The target is an ABM domain-containing protein from Leotiomycetes fungi, possibly a single domain of it: MTTVNLMATLRPRPSAASRLKEVLLTLSSDVKKHEPGCLSYQVWEYETEEKGTAFVLVENWASQEAFDNHHRQPYLQRADKIIADEGLLSEKEEDRFVSPVGGFIQR

The starting binder is an antibody Fv: VH: EVQLVESGGGLIQPGGSLRLSCVVSGFTIRGFAMSWIRQAPGKGLEWVSVINLSLQTFYADSVKGRFTISRDSSQNTLYLQMNSLRAEDTAVYYCARDDGGFNAWGQGTLVTVSS VL: DIQMTQSPSPLSASVGDRVTITCQASQDIDKKLNWYQQKPGKAPKLLIHDATSLQAGVPSRFSGSGSGTDFTFTISSLQPEDIATYYCQQSKMWPVTFGGGTKVEIK

Predicted complex (target, then binder):
Amino acid sequence: MTTVNLMATLRPRPSAASRLKEVLLTLSSDVKKHEPGCLSYQVWEYETEEKGTAFVLVENWASQEAFDNHHRQPYLQRADKIIADEGLLSEKEEDRFVSPVGGFIQR
Amino acid sequence: EVQLVESGGGLIQPGGSLRLSCVVSGFTIRGFAMSWIRQAPGKGLEWVSVINLSLQTFYADSVKGRFTISRDSSQNTLYLQMNSLRAEDTAVYYCARDDGGFNAWGQGTLVTVSS
Amino acid sequence: DIQMTQSPSPLSASVGDRVTITCQASQDIDKKLNWYQQKPGKAPKLLIHDATSLQAGVPSRFSGSGSGTDFTFTISSLQPEDIATYYCQQSKMWPVTFGGGTKVEIK
Repeated sequence: MTTVNLMATLRPRPSAASRLKEVLLTLSSDVKKHEPGCLSYQVWEYETEEKGTAFVLVENWASQEAFDNHHRQPYLQRADKIIADEGLLSEKEEDRFVSPVGGFIQR
Repeated sequence: EVQLVESGGGLIQPGGSLRLSCVVSGFTIRGFAMSWIRQAPGKGLEWVSVINLSLQTFYADSVKGRFTISRDSSQNTLYLQMNSLRAEDTAVYYCARDDGGFNAWGQGTLVTVSS
Repeated sequence: DIQMTQSPSPLSASVGDRVTITCQASQDIDKKLNWYQQKPGKAPKLLIHDATSLQAGVPSRFSGSGSGTDFTFTISSLQPEDIATYYCQQSKMWPVTFGGGTKVEIK
């Protein structure tokens, strides 16, 4: 079984940062509640003087099937629709599949 | 070796439907955003649609509601379902991989919409 | 949608000339601008990504500059094999959009 790991960067319009955070945290809660195939689903943020706030999602899935199933969930589709309809992003989302190369996580 | 091969083009009447396929080799489509881009005869490039790593899809306004992009990762194949075709949809359709720009293209498949 | 205005079109020049093509975006796209070359009967080829970064294998006579809304593509010394149509393309937001193209011919 090969894990699937995704790193997604979302940059909101300055006025939409709080709203996007709310949408992402709601999504995170739904994933935890409904998707046992999700090993980890973390929402991070950072800020730069030039571009303002960005959110980074770090997602770890137990398998490709778990990842594919996530993308069929209605609450993900609702989150995507909210982001699009309310125009929350200042640029297109950047996604990257990543592979672990080292490091550790404390238990 | 990266290769993208489009197929499914042809002559169709206005209002008809076609499904385009793009079979890729040398990479896994799941790892990239994949787009369709078209070029009417003697004209410039027009982006049509994308499906990204998160399976989000986006469409040019000119095709929204009529075209549907999809993929089958197990067959490493990208699709474009084209409904309610119009004469202005006549073009060569390319599939392209997005990796910091459209850095791999097929040779295209011609769609002609004419009575 | 972000409109891309490209000029000149067409362009005639002699072998050895410095060729300059400009591209203007209708709004700020940072450096998210790509340049493509298309020869007759062929698919486009990516030459430059992110305004200034040459793709591997692209001759050094090709260069790009600019940021924000105004971008320039330069061929420092035109060669016969550079006869092609050149396109700019913004990659900031969906839908991504192309300029109208500049056909470069040898006079």

Numbering runs sequentially along each chain; binder positions are marked VH or VL, and all others belong to the target. The VH loops meet helix residues Gln64, His71 and Asp80 and the strand from Asp95 to Phe97, while the VL loops meet Lys51 and the loop from Ser90 to Lys92. All structures and binding effects here are computed rather than measured, and may be mistaken.

What does VL K92L do? This CDR-L3 lysine rests against Glu91 and makes a backbone hydrogen bond with target Lys92.

Result: The substitution is expected to hurt badly. The binder shifts, the leucine lands on His34 and Tyr75, and VL Lys32 loses its salt bridge to Glu91. The starting pose may be too loosely anchored to absorb the change.

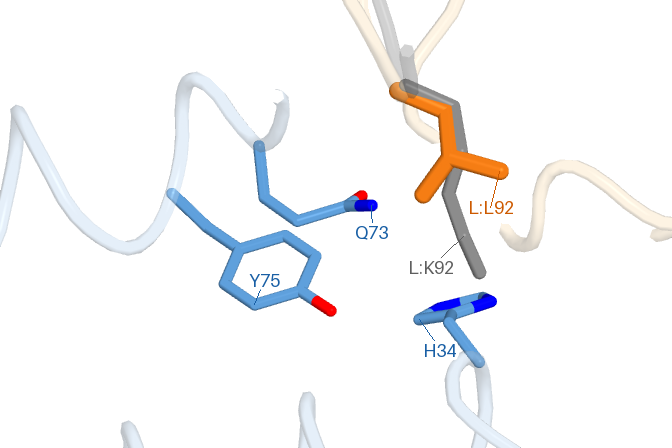
VL K92L near His34 and Tyr75, with the old binder overlaid on the new pose (old side chain gray, new orange, target residues blue). Dashes in these pictures mark polar contacts in a single prediction; only those that persist from model to model count as bonds in the text.

How does VH S54Y + VL K92Y fare? The CDR-H2 serine makes a backbone hydrogen bond with His71 and also hydrogen-bonds to Asp95, while the lysine lies on Glu91.

Result: The pair is expected to hurt severely, and no reliable binding mode emerges. Either ring could crowd the interface.

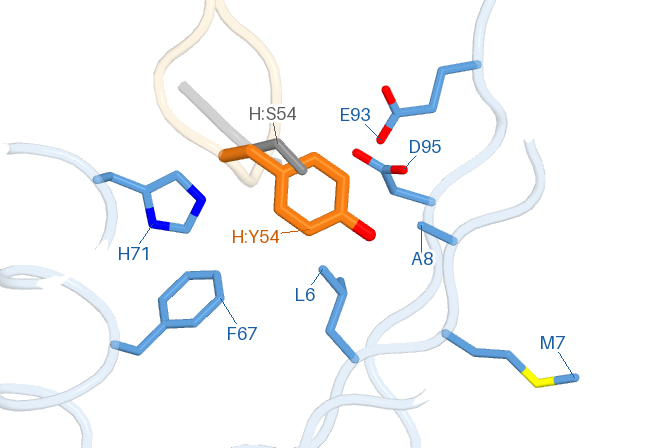
VH S54Y overlaid on the earlier pose, near His71, Glu93 and Asp95.

What about VH L55Y + VL K92L? The CDR-H2 leucine leans on His71, and the lysine on Glu91.

Result: This step is expected to hurt. The pose moves, neither new residue keeps a stable contact, and the salt bridge from VL Asp30 to Lys51 breaks. The shift echoes VL K92L alone, so the tyrosine's role is unclear.

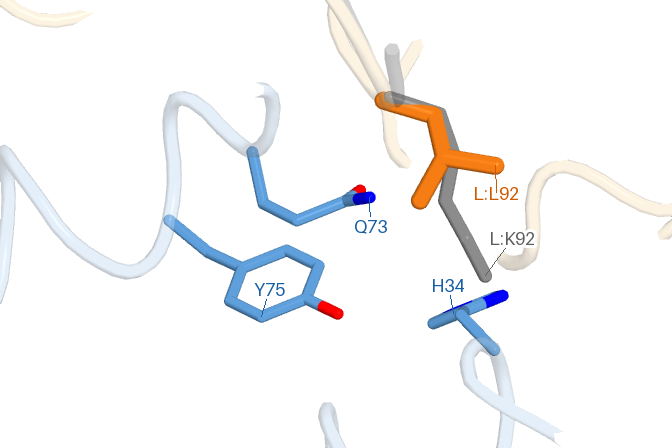
VL K92L near His34, Gln73 and Tyr75, with the old binder overlaid on the new pose.

What happens with VH N52H? This CDR-H2 asparagine only grazes Asp95.

Result: Histidine is expected to hurt greatly, leaving the binder without a credible placement. So faint a contact hardly explains this; the asparagine may help shape its loop.

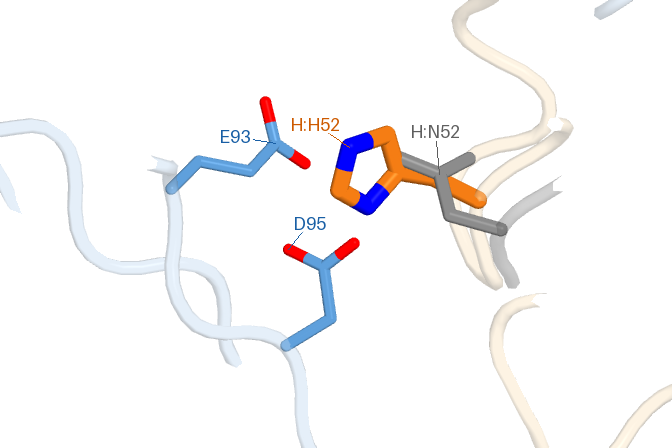
VH N52H beside Glu93 and Asp95.

What follows from VL K32N? This CDR-L1 lysine forms a salt bridge with Glu91.

Result: It is expected to hurt heavily, and the docking becomes uncertain. Asparagine is shorter and neutral, so the lost charge pair is a likely cause.

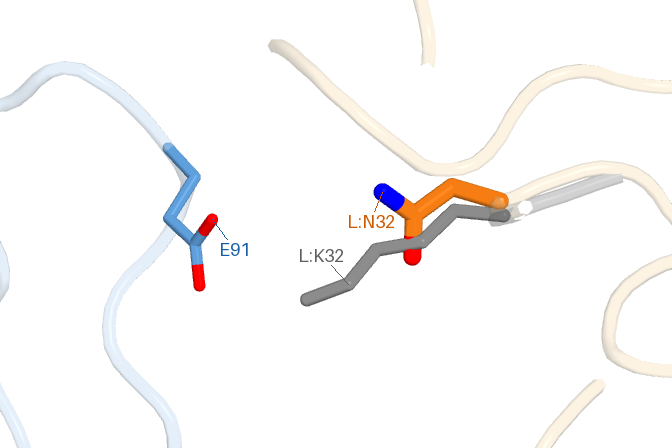
VL K32N overlaid on the earlier pose, beside Glu91.

How does VH N52L compare with the running best? It replaces the asparagine at the edge of Asp95 with a nonpolar residue of similar size.

Result: Leucine is expected to hurt sharply, again with no dependable pose. Taken with histidine, this suggests that the position needs asparagine's particular shape and hydrogen bonding.

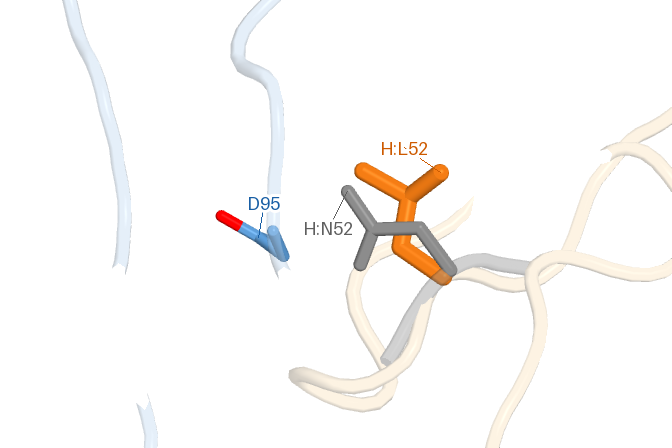
VH N52L next to Asp95.

What comes of VH S54G + VL S91R? The VH serine bonds with His71 and Asp95, and the VL serine makes a backbone hydrogen bond with target Lys92.

Result: Together they are expected to hurt a great deal, and no convincing complex forms. Glycine removes a hydroxyl and arginine brings positive charge near a lysine; either could be responsible.

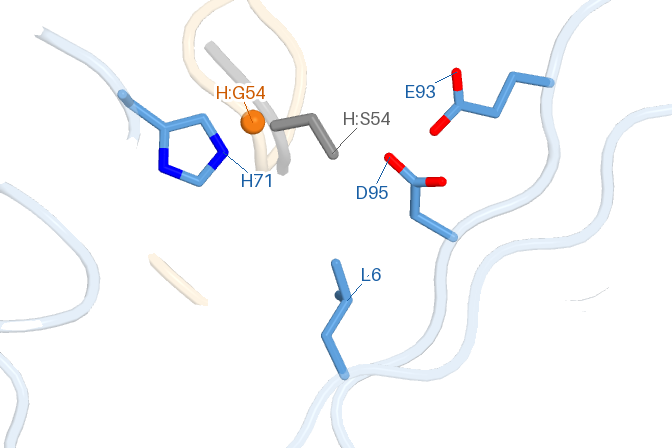
VH S54G overlaid on the earlier pose, near His71, Glu93 and Asp95.

And VH G31Q + VL M93N? The CDR-H1 glycine brushes Phe97, while the CDR-L3 methionine lies against Ser90 and Glu91.

Result: The combination is expected to hurt badly, with the binder's position unresolved. Glutamine may not fit where glycine did, or asparagine may be too short and polar to replace methionine.

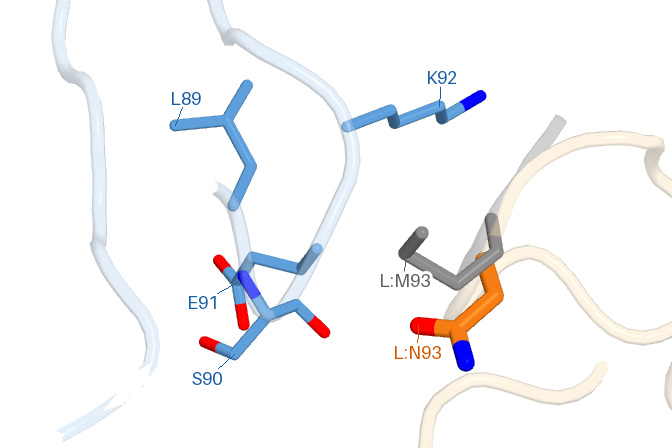
VL M93N overlaid on the earlier pose, along Ser90, Glu91 and Lys92.

What does VH A33I + VH S54R bring? The alanine has no lasting target contact, and the serine bonds with His71 and Asp95.

Result: This pair is expected to help and becomes the running best. VH Arg54 keeps the backbone bond to His71, reaches Leu6, and forms salt bridges with Asp80, Glu93 and Asp95, although VL Asp30 lets go of Lys51. A long, positive side chain plausibly suits this acidic patch. VH Ile33 stays off the target, but an indirect contribution remains possible.

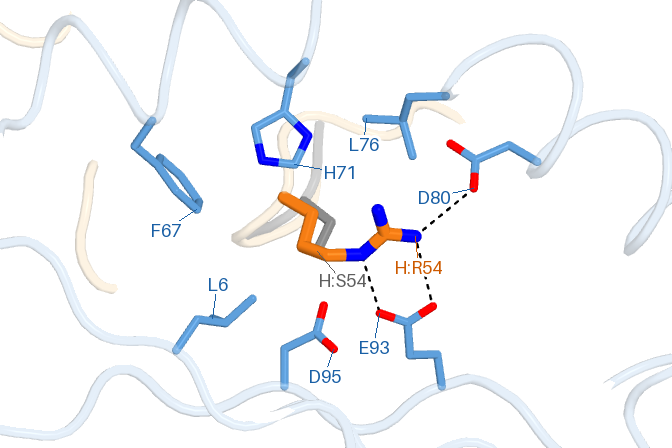
VH S54R among Leu6, His71, Asp80, Glu93 and Asp95.

How does VH L55I + VL P95K turn out? The leucine rests on His71, and the proline makes no consistent contact.

Result: These substitutions are expected to help, and both join the running best. VH Ile55 merely skims Asp68, and VL Lys95 has no steady partner. However, VH Arg54 trades Asp80 for Glu59 while losing its backbone bond to His71, and VL Asp30 regains Lys51. Any benefit seems indirect, perhaps from the loops settling differently, and cannot be assigned to either substitution.

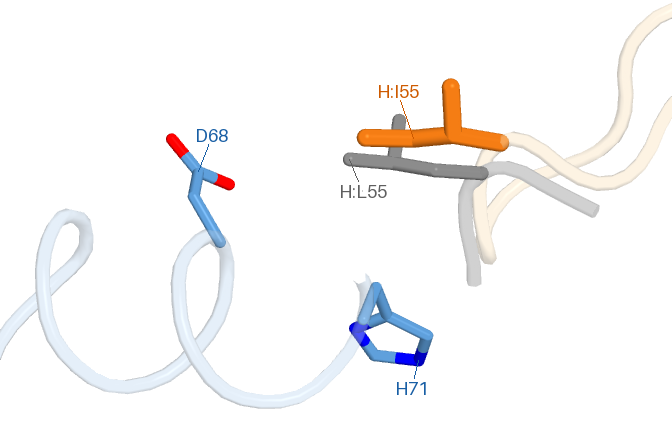
VH L55I near Asp68 and His71.

What is the effect of VH R54T + VH Q56Y? The arginine pairs with Glu59, Glu93 and Asp95, and the glutamine hydrogen-bonds to Asp80.

Result: The step is expected to hurt severely, yielding no trustworthy pose. Threonine lacks arginine's reach and charge, though the bulky tyrosine may share the blame.

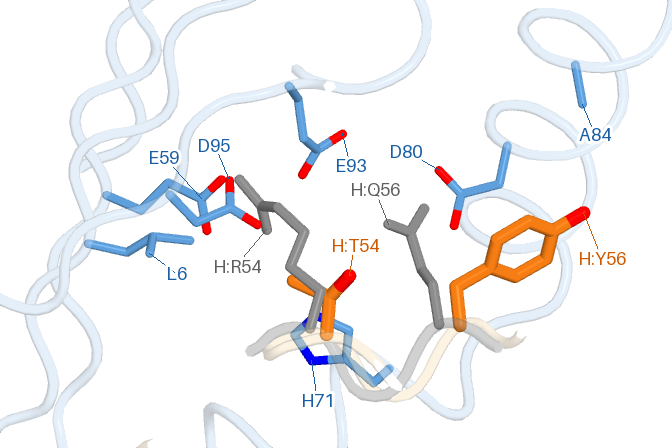
VH R54T + VH Q56Y with Glu59, His71, Asp80, Glu93 and Asp95.

Where does VH R30K + VH L53R lead? The CDR-H1 arginine now lies on Gln64 and forms a salt bridge with Asp68, while the leucine covers Asp95 and Phe97.

Result: They are expected to hurt greatly. VH Lys30 scarcely reaches its partners, VH Arg53 retains only Phe97, and VH Arg54 loses its salt bridge to Asp95. Positive charge alone seems insufficient here, and neighboring arginines may interfere with each other.

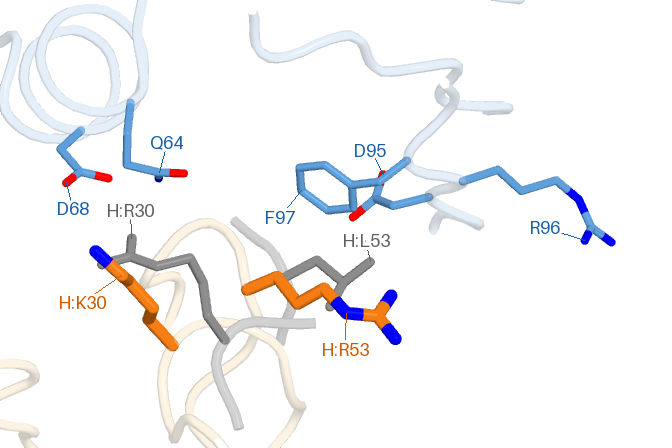
VH R30K + VH L53R near Gln64, Asp68, Asp95 and Phe97.

What about VH R54A on its own? Besides its salt bridges, the arginine hydrogen-bonds to His71 and presses against it.

Result: Alanine is expected to hurt heavily, and the binder has no well-defined placement. This isolated change is the clearest sign that the running best depends on the arginine.

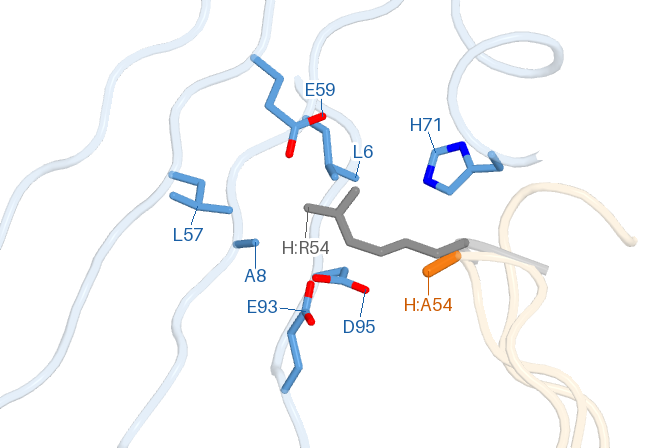
VH R54A overlaid on the earlier pose, near Glu59, His71, Glu93 and Asp95.

How does VH R54S + VL V96L perform? The arginine occupies the acidic patch, and the valine has no stable contact.

Result: This is expected to hurt sharply, with no reliable complex. Serine held a pose in the starting design, so the leucine or the retained substitutions may add to the loss of charge.

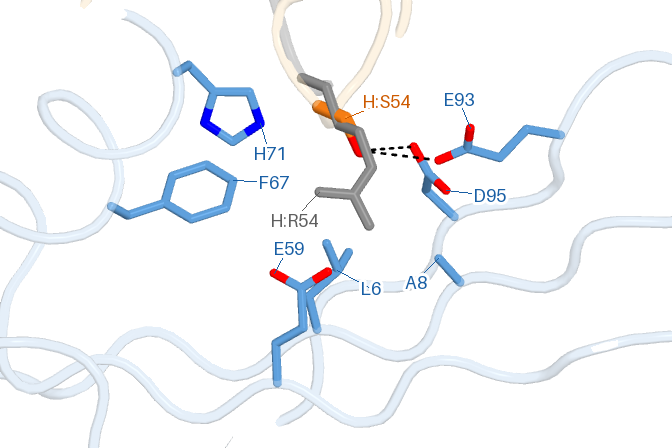
VH R54S facing Glu59, His71, Glu93 and Asp95.

What does VL K92L do in the current running best? The lysine still lies against Glu91, its backbone bonded to that of target Lys92.

Result: Here it is expected to help, and it is carried forward. Leucine preserves both contacts, neither of which needs a charge. The contacts do not explain the gain, but VH Arg54 may now hold the pose that slipped in the starting design.

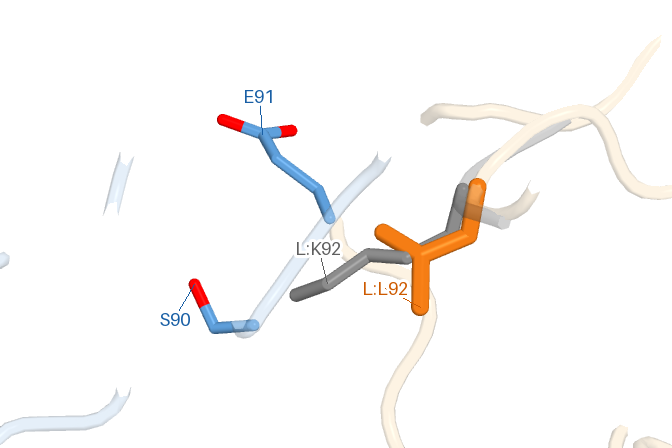
VL K92L beside Ser90 and Glu91.

What happens with VH R54S + VL M93L? The arginine pairs with Glu59, Glu93 and Asp95, and the methionine rests on Glu91.

Result: The pair is expected to hurt badly. Serine recovers its original bonds to His71 and Asp95 but offers no salt bridges, and VL Leu93 only brushes the target loop. VH Ile55 settles onto His71, apparently too little to compensate.

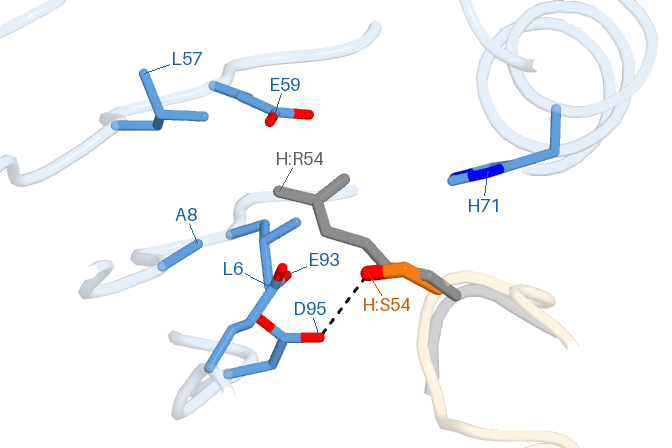
VH R54S near Glu59, His71, Glu93 and Asp95.

What does VH I55H change? The isoleucine makes only glancing contact with Asp68.

Result: Histidine is expected to make little difference, so the running best stands. It hydrogen-bonds to Asp68, but that may only repay the cost of displacing water from both polar groups.

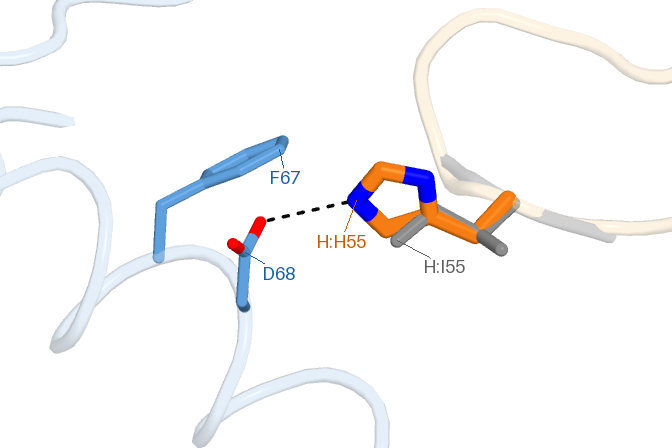
VH I55H near Phe67 and Asp68.

The best design overall carries VH A33I + S54R + L55I and VL K92L + P95K. It has a confidently modelled interface and is predicted to bind far better than the start: VH: EVQLVESGGGLIQPGGSLRLSCVVSGFTIRGFIMSWIRQAPGKGLEWVSVINLRIQTFYADSVKGRFTISRDSSQNTLYLQMNSLRAEDTAVYYCARDDGGFNAWGQGTLVTVSS VL: DIQMTQSPSPLSASVGDRVTITCQASQDIDKKLNWYQQKPGKAPKLLIHDATSLQAGVPSRFSGSGSGTDFTFTISSLQPEDIATYYCQQSLMWKVTFGGGTKVEIK

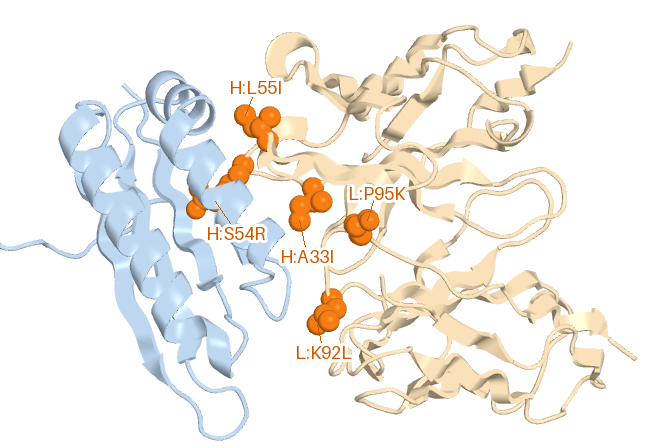
The final complex, with the target pale blue, the binder pale orange and side chains that differ from the start as orange spheres.

The predictions favor, above all, a long, positive side chain at VH 54, where arginine meets Glu59, Glu93, Asp95 and His71. Around it, the favored design has VH Arg30 for Gln64 and Asp68, nonpolar VH Leu53 over Phe97, and polar VH Gln56 for Asp80, although these were only changed in pairs. VH 55 accepts isoleucine or histidine about equally.

On the light chain, the predictions favor VL Asp30 opposite Lys51, backbone bonds from VL 91 and 92 to target Lys92, and packing by VL Leu92, Met93 and Trp94 along the target loop. Leucine at VL 92 is favored only with the earlier substitutions in place. They disfavor shortening VH Arg54, putting histidine or leucine at VH 52, and, at least in the starting design, replacing VL Lys32 with asparagine.